User: How does this 69-residue minibinder sit on the LWR-salt protein from Halobacteria?

Target: MSRYVFRVRFRPEPDRGFRIEPATFETTLSKEAAPPGEEGWLFFRDTLWRGEANAPEHLRSLAEEALSVPVEAVDYRRFETTDEEYAALKEAIAADLDLFNATAGSEVLNKYFGSSIEVEPDG

Starting design: DREINAGDMTRYATRNLIRGLERLERRYERLERELARAKPGERRRIERKLRAIAALYLILARIAEPRSQ

Co-folded model of the target and the binder:
């Protein structure tokens, strides 16, 4: 439903003695967002900052697990959500601002997601 | 000891990745034609290149295959 979308650059390791051009490739990974209040729902707090990846080694490790190839870079692109799920997220953030050392929910959203949130109609 | 669960990940093919697969296919086809004309001393070298491209192709094709968890 809600998901974080990443762009990943990776470098497959070819057999010894062979060179392939280009040697790097890109793909998209998305990660399902845990519902507010459930285990893992704070993924954005722990990995993003102002709309960018803030835990590059951790994100690289996750991407390498998902792709089974060496990963060079992981770029955060956006958080995709719905009107209903976004409202639930904002409500959960506002109910527990101490988790974010913030005084308003809009401060939290900007601090971690930046402007990189896309809201789609429910459904 | 990780703070963050790996969770479910979904992959998509991108245009970049699809073009990469297409380039590998074209290179493979060229090398097959070279192999058909190859002198005995050239065959082993060309065969090694074909195997390397096939292995890389399989890796990229797996990543490009749509999946959700």
């Amino acid at each position: 439903m809600s998901r974080y979308v990443f762009r990943v650059r990776f470098r497959p390791e070819p057999d010894r003695g062979f060179r392939i051009e280009p040697a790097t490739f890109e793909t998209t990974l998305s990660k399902e967002a845990a519902p507010p209040g459930e285990e893992g729902w704070l993924f954005f707090r722990d990995t993003l900052w102002r709309g960018e990846a803030n835990a590059p080694e951790h994100l690289r490790s996750l991407a390498e697990e998902a792709l089974s190839v060496p990963v060079e870079a992981v770029d955060y692109r956006r958080f995709e959500t719905t009107d209903e799920e976004y409202a639930a997220l904002k409500e959960a953030i506002a109910a527990d601002l101490d988790l974010f050392n913030a005084t308003a929910g809009s401060e939290v959203l900007n601090k971690y997601f930046g402007s990189s949130i896309e809201v789609e109609p429910d459904g | 000891d990780r703070e963050i669960n790996a969770g479910d990940m979904t992959r998509y093919a991108t245009r970049n990745l699809i073009r990469g697969l297409e380039r590998l296919e074209r290179r493979y086809e060229r090398l097959e034609r070279e192999l058909a004309r190859a002198k005995p001393g050239e065959r082993r070298r060309i065969e090694r290149k074909l195997r390397a491209i096939a292995a890389l192709y399989l890796i990229l094709a797996r990543i490009a295959e749509p999946r959700s968890q």

Reply: The binder's opening loop pairs backbone to backbone with a target strand at T28 and S30, while its second helix covers target F10, P12, F18, I20 and F25. All structures and outcomes here come from computational prediction and assessment of the interface, not measurement. Each step mutates the template, the best design so far.

User: What do the binder mutations R2->Q, L17->A and G20->Y do?

Reply: R2 has no stable contact; L17 and G20 graze the target around F25. Computed binding goes down. No reliable pose emerges, so contacts cannot explain why.

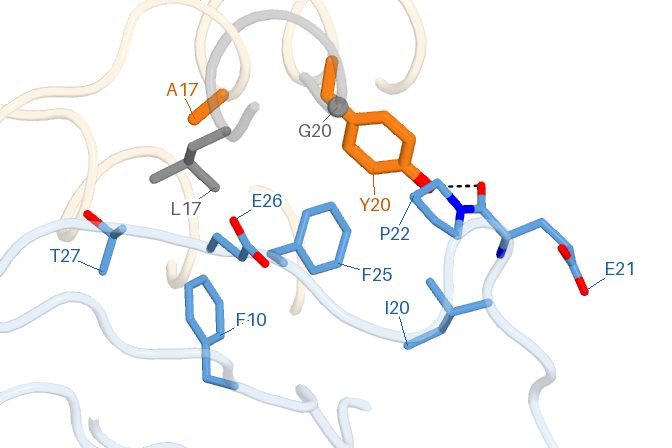
G20->Y and L17->A near target F10 and F25, with old side chains gray, new ones orange and target residues blue. Dashes in these pictures mark polar contacts in a single prediction; the description keeps to bonds found in a majority of the models.

User: And M9->F, K49->F and L60->W?

Reply: M9 touches target K31, L62 and A66, K49 meets target F18, and L60 covers target F10 and F25. The variant underperforms badly in silico, with no dependable pose. The larger rings may crowd the interface.

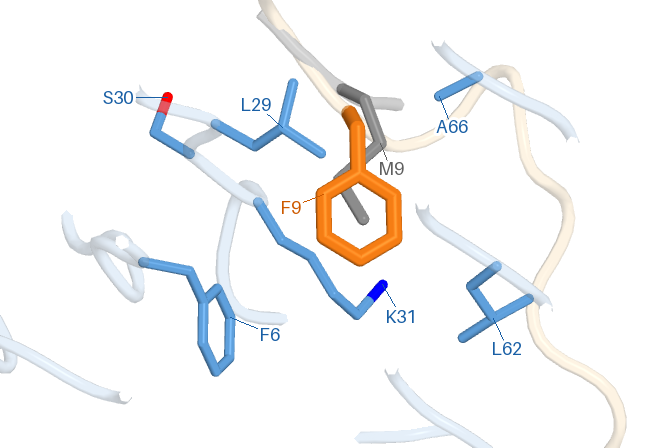
M9->F beside target K31, L62 and A66.

User: What about Y12->H?

Reply: Y12 rests on target T28 and makes backbone hydrogen bonds to T27 and T28. Computed binding goes up, making this the template. Histidine keeps those contacts, touches target L29 and hydrogen-bonds to S30, so its compact polar ring probably suits this strand better.

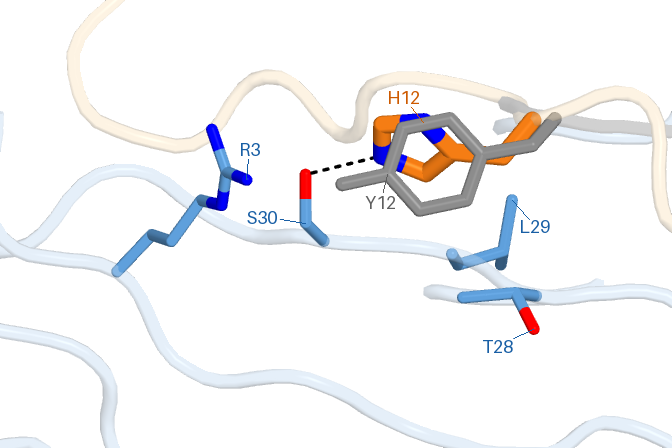
Y12->H beside target T28, L29 and S30.

User: R11->H, L56->S and L60->I?

Reply: R11 lies against target L29 and L67; the leucines cover target F10, P12, I20 and F25. Computed binding holds level, and the template stays. H11 hydrogen-bonds to target T27 and I60 adds target P12, while S56 loses target I20 and F25. Gains and losses may cancel.

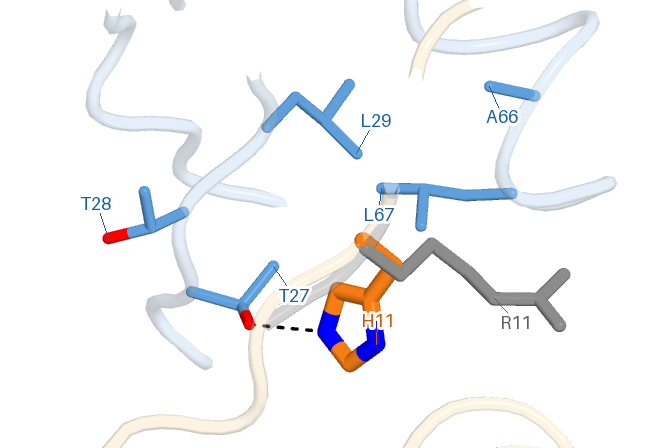
R11->H near target T27, L29 and L67.

User: How about M9->W, L17->H and I63->D?

Reply: M9 nestles among target F6, L29, K31 and L62, L17 brushes target F10, and I63 contacts target F10, L67 and V69. Computed binding drops sharply, leaving no credible pose. A charge on the nonpolar patch or tryptophan's bulk could be responsible.

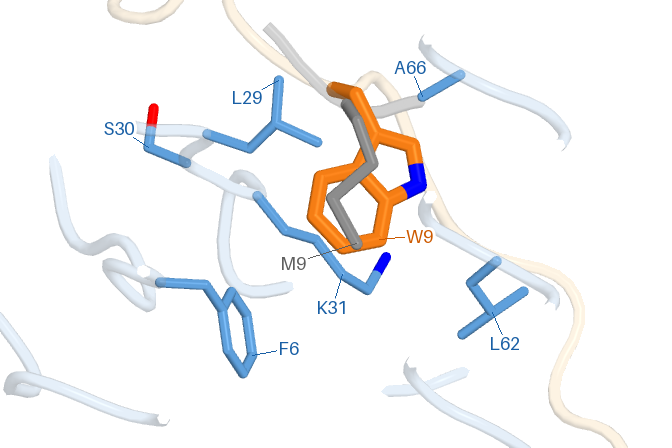
M9->W among target F6, L29 and L62.

User: R11->L, A52->I and I53->M?

Reply: R11 leans on target L29 and L67, and A52 and I53 on target F18. This underperforms in silico. L11 retains that packing and I52 reaches more residues, but M53 disengages, and binder M9 and H12 lose target F6 and L29, respectively. No single cause is isolated.

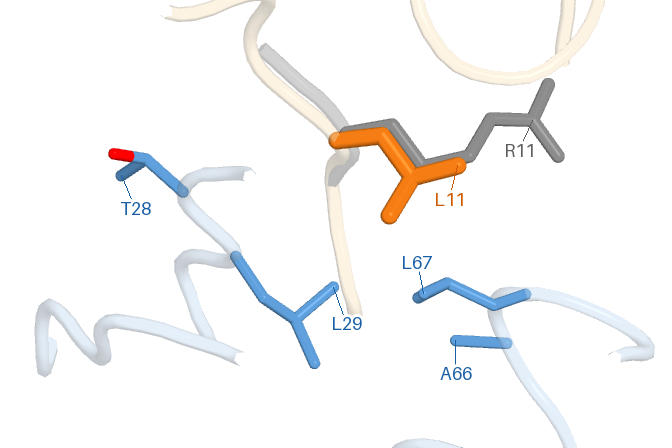
R11->L beside target L29 and L67.

User: What does I63->Q do alone?

Reply: I63 sits against target F10, L67 and V69. Computed binding goes down. Q63 hydrogen-bonds to target T27 and L67 but loses V69, suggesting that this patch prefers nonpolar packing to polar bonds.

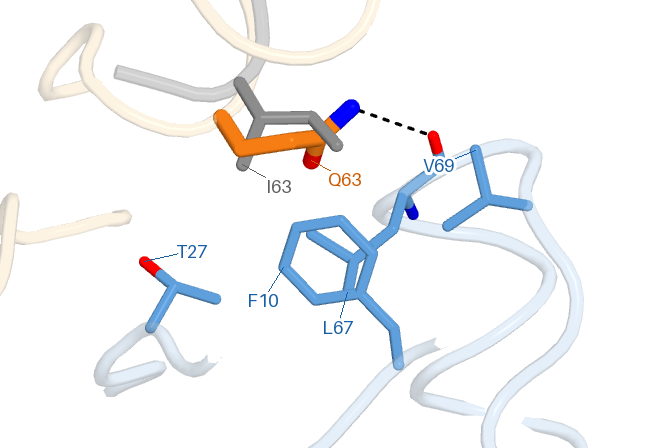
I63->Q near target F10, L67 and V69.

User: And N5->R, T10->R and G20->N?

Reply: N5 has no settled partner, T10 pairs with the backbone of target S30, and G20 skims target F25. The combination strongly outperforms the template in silico and replaces it. R5 grazes target L62, R10 keeps the backbone bond, N20 settles against target F25, and binder I59 gains target P14. Fuller packing may help, as may positive charge on an acidic target, but the mutations' shares are unresolved.

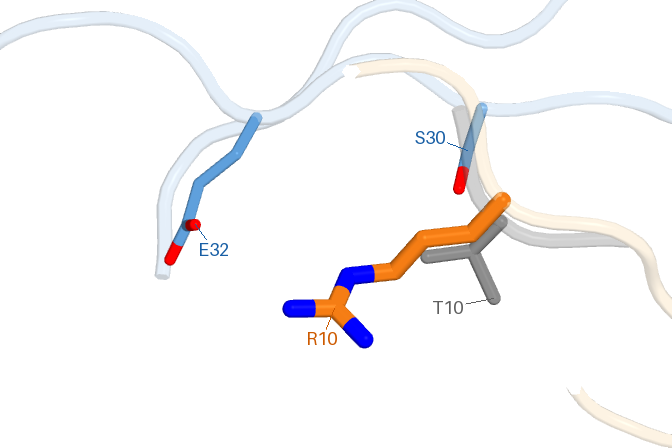
T10->R beside target S30 and E32.

User: A6->V, D8->G and I53->L?

Reply: A6 touches target E65, D8 forms a salt bridge with target K31, and I53 brushes target I20. Computed binding is essentially unchanged, so the template stays. V6 moves to target E39 and G40, and L53 meets target I20. New backbone bonds to target K31 may offset the lost bridge.

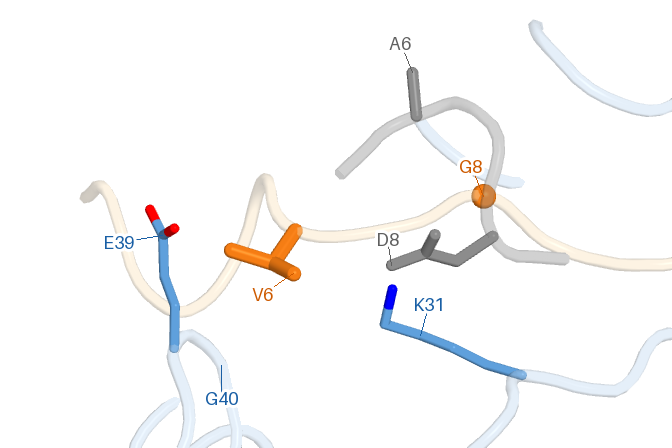
A6->V and D8->G near target K31, E39 and G40, with the old binder overlaid on the new pose.

User: What about I4->P, A6->T and D8->G?

Reply: I4 contacts target F43, H58 and L62; A6 and D8 engage target E65 and K31. The variant roughly ties in silico and is not kept. Those contacts fade, while binder G7 bonds to target K31 through its backbone. This stretch seems adaptable.

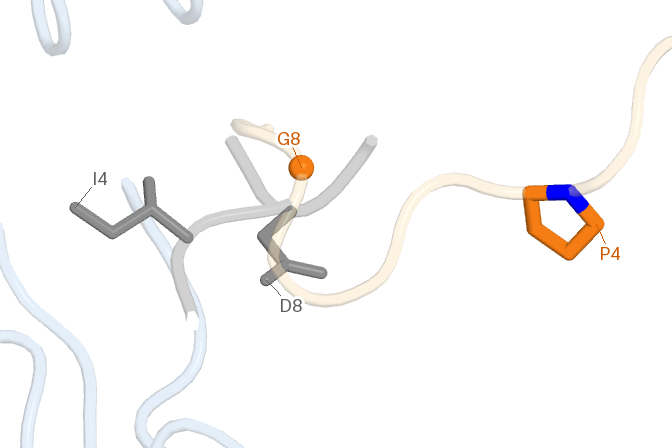
I4->P and D8->G, with the old binder overlaid on the new pose.

User: R11->I, I59->R and L60->F?

Reply: R11 touches target L29 and L67 and bonds to the backbone of A66. I59 covers target P12 and P14, and L60 target F10 and F25. Computed binding falls steeply. The pose shifts: I11 lacks the hydrogen bond, R59 leaves the prolines, and F60 trades target F25 for L67. The helix probably fits its nonpolar surface less well.

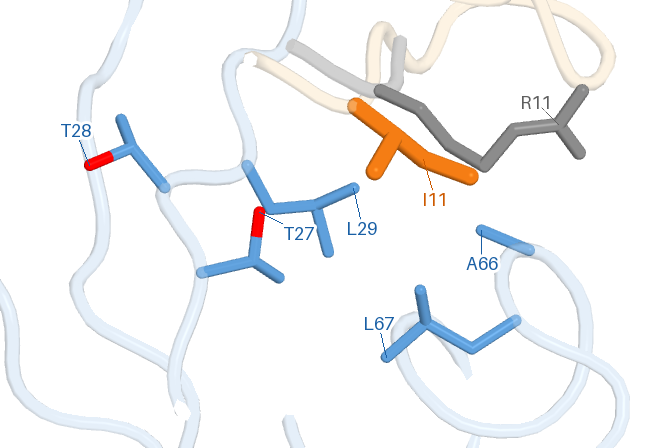
R11->I near target T27, A66 and L67.

User: S68->V?

Reply: Binder S68 makes no lasting target contact. Computed binding stays level, and serine remains. Valine finds no partner either, which likely explains the tie.

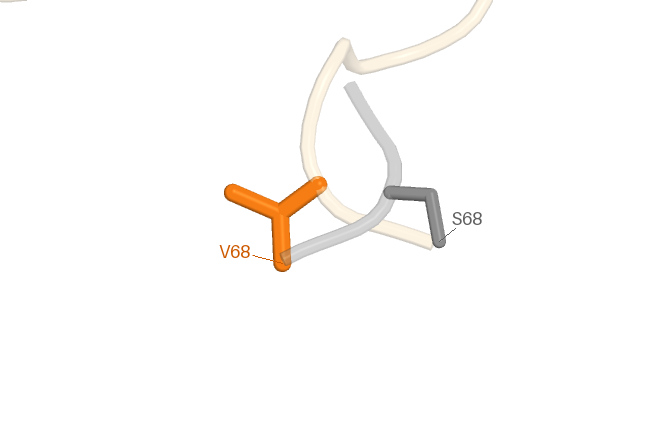
S68->V, with no target residue near enough to draw.

User: And K49->G?

Reply: K49 rests on target F18. The designs perform alike in silico, so lysine stays. Glycine only grazes that ring, while binder I63 picks up target T27; the lysine's contact appears dispensable.

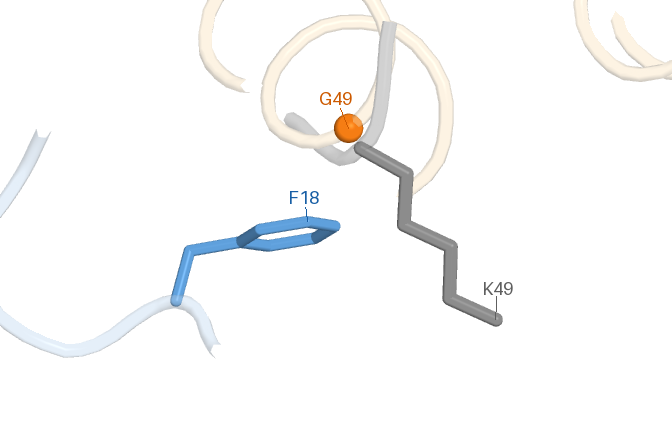
K49->G beside target F18.

User: What happens with N16->D?

Reply: N16 lightly touches target E26. Computed binding hardly moves, and the template stands. Aspartate forms a salt bridge with target R7, but repulsion from nearby E26 may cancel the benefit.

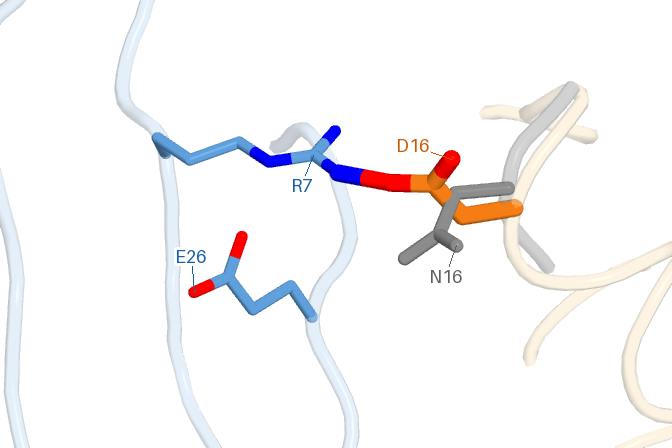
N16->D near target R7 and E26.

User: How does R11->H fare by itself?

Reply: R11 holds target L29, L67 and the backbone of A66. Histidine underperforms in silico. It preserves all those interactions, so the contacts do not explain the decline.

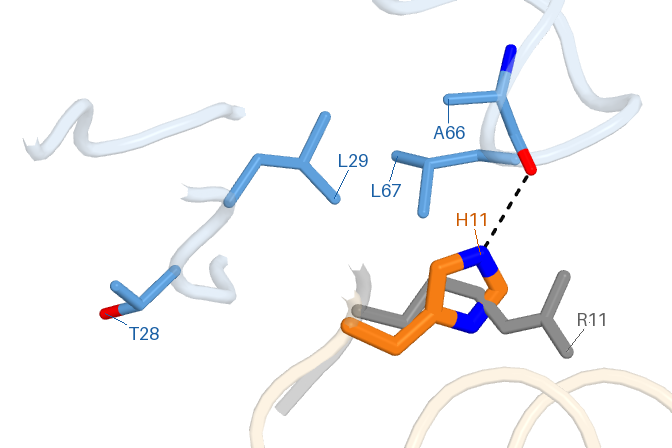
R11->H beside target L29, A66 and L67.

User: A6->F, R11->M and N16->H?

Reply: A6 meets target E65, R11 engages target L29, A66 and L67, and N16 skims target E26. Computed binding goes far down. H16 gains contacts, but M11 lacks the bond to target A66. Binder F6 lodges against target L29 and L62, while binder M9 and H12 lose some packing, suggesting that the ring displaces its loop neighbours.

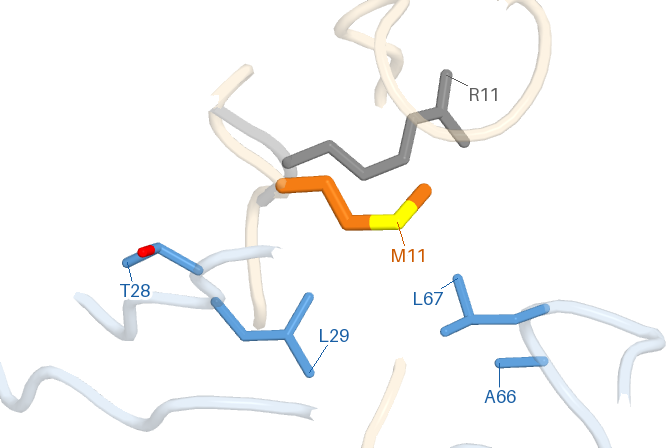
R11->M near target L29, A66 and L67.

User: I4->A, R5->N and N20->H?

Reply: I4 lies on target F43, H58 and L62, R5 brushes target L62, and N20 contacts target F25. Computed binding is about the same, leaving the template in place. A4 disengages, N5 makes only glancing contacts, and H20 still meets target F25. Neither I4 nor R5 seems essential.

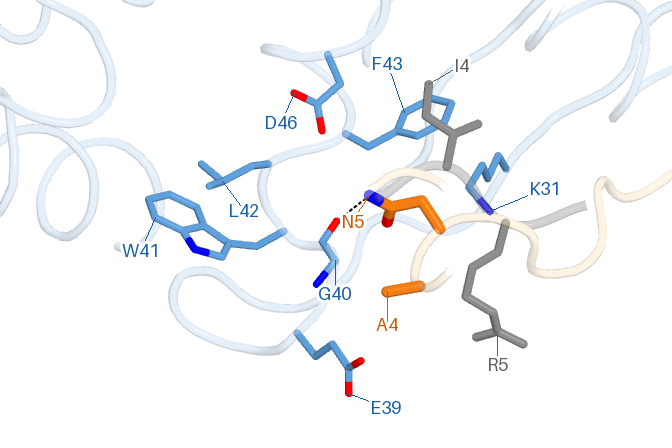
I4->A and R5->N near target K31 and F43, with the old binder overlaid on the new pose.

User: And R11->D?

Reply: R11 spans target L29 and L67 and bonds to A66. The mutation underperforms in silico. In a shifted pose, aspartate forms a salt bridge with target R7 and a hydrogen bond to T28, while binder M9 loses target F6, L29 and L62. The new pairing may pull the loop off its nonpolar seat.

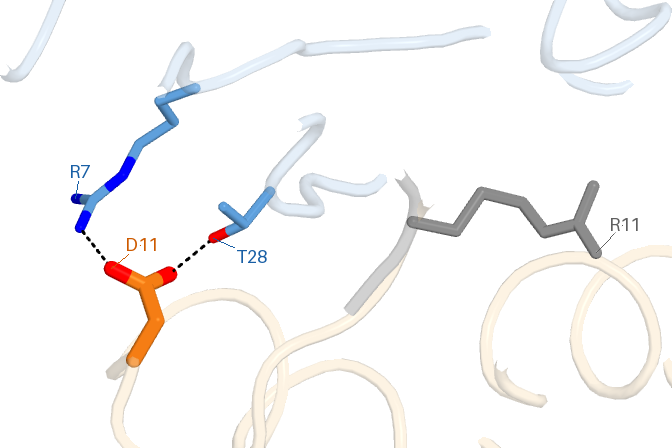
R11->D beside target R7 and T28.

User: Which design comes out best, and what does this target want?

Reply: The design carrying N5->R, T10->R, Y12->H and G20->N far outperforms the start in silico, with a confidently predicted interface: DREIRAGDMRRHATRNLIRNLERLERRYERLERELARAKPGERRRIERKLRAIAALYLILARIAEPRSQ

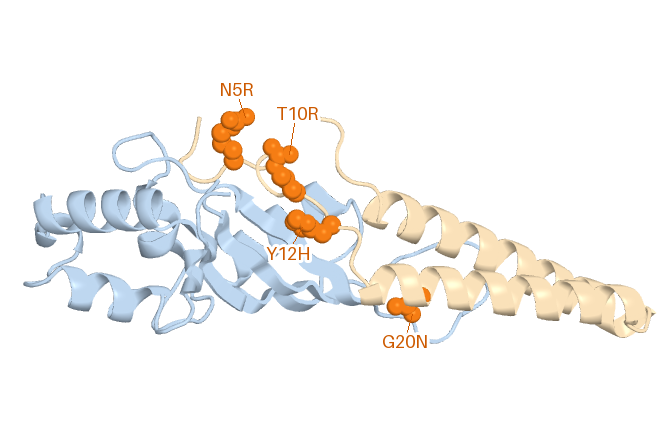
The final complex, with the target pale blue, the binder pale orange and side chains changed from the start as orange spheres.

The predictions favor a binder loop paired with the target strand at T28 and S30. Within it, they prefer histidine at 12, the only gain isolated by a single mutation, arginine at 11 across target L29 and L67, and probably flexible methionine at 9.

They also favor aliphatic side chains at binder 56, 59, 60 and 63 over the target's nonpolar face around F10, P12, F25 and L67, with the clearest evidence at 63; serine at 56 is tolerated in one combination. Asparagine or histidine at binder 20 reaches target F25, while binder 4, 5, 8, 49 and 68 appear forgiving.

The predictions argue against polar replacements at binder 63 and against giving up R11. Large aromatics at binder 6, 9, 20 and 60 also look risky, though each appears only alongside other mutations. Extra hydrogen bonds or salt bridges do not improve computed binding here when they cost central nonpolar packing.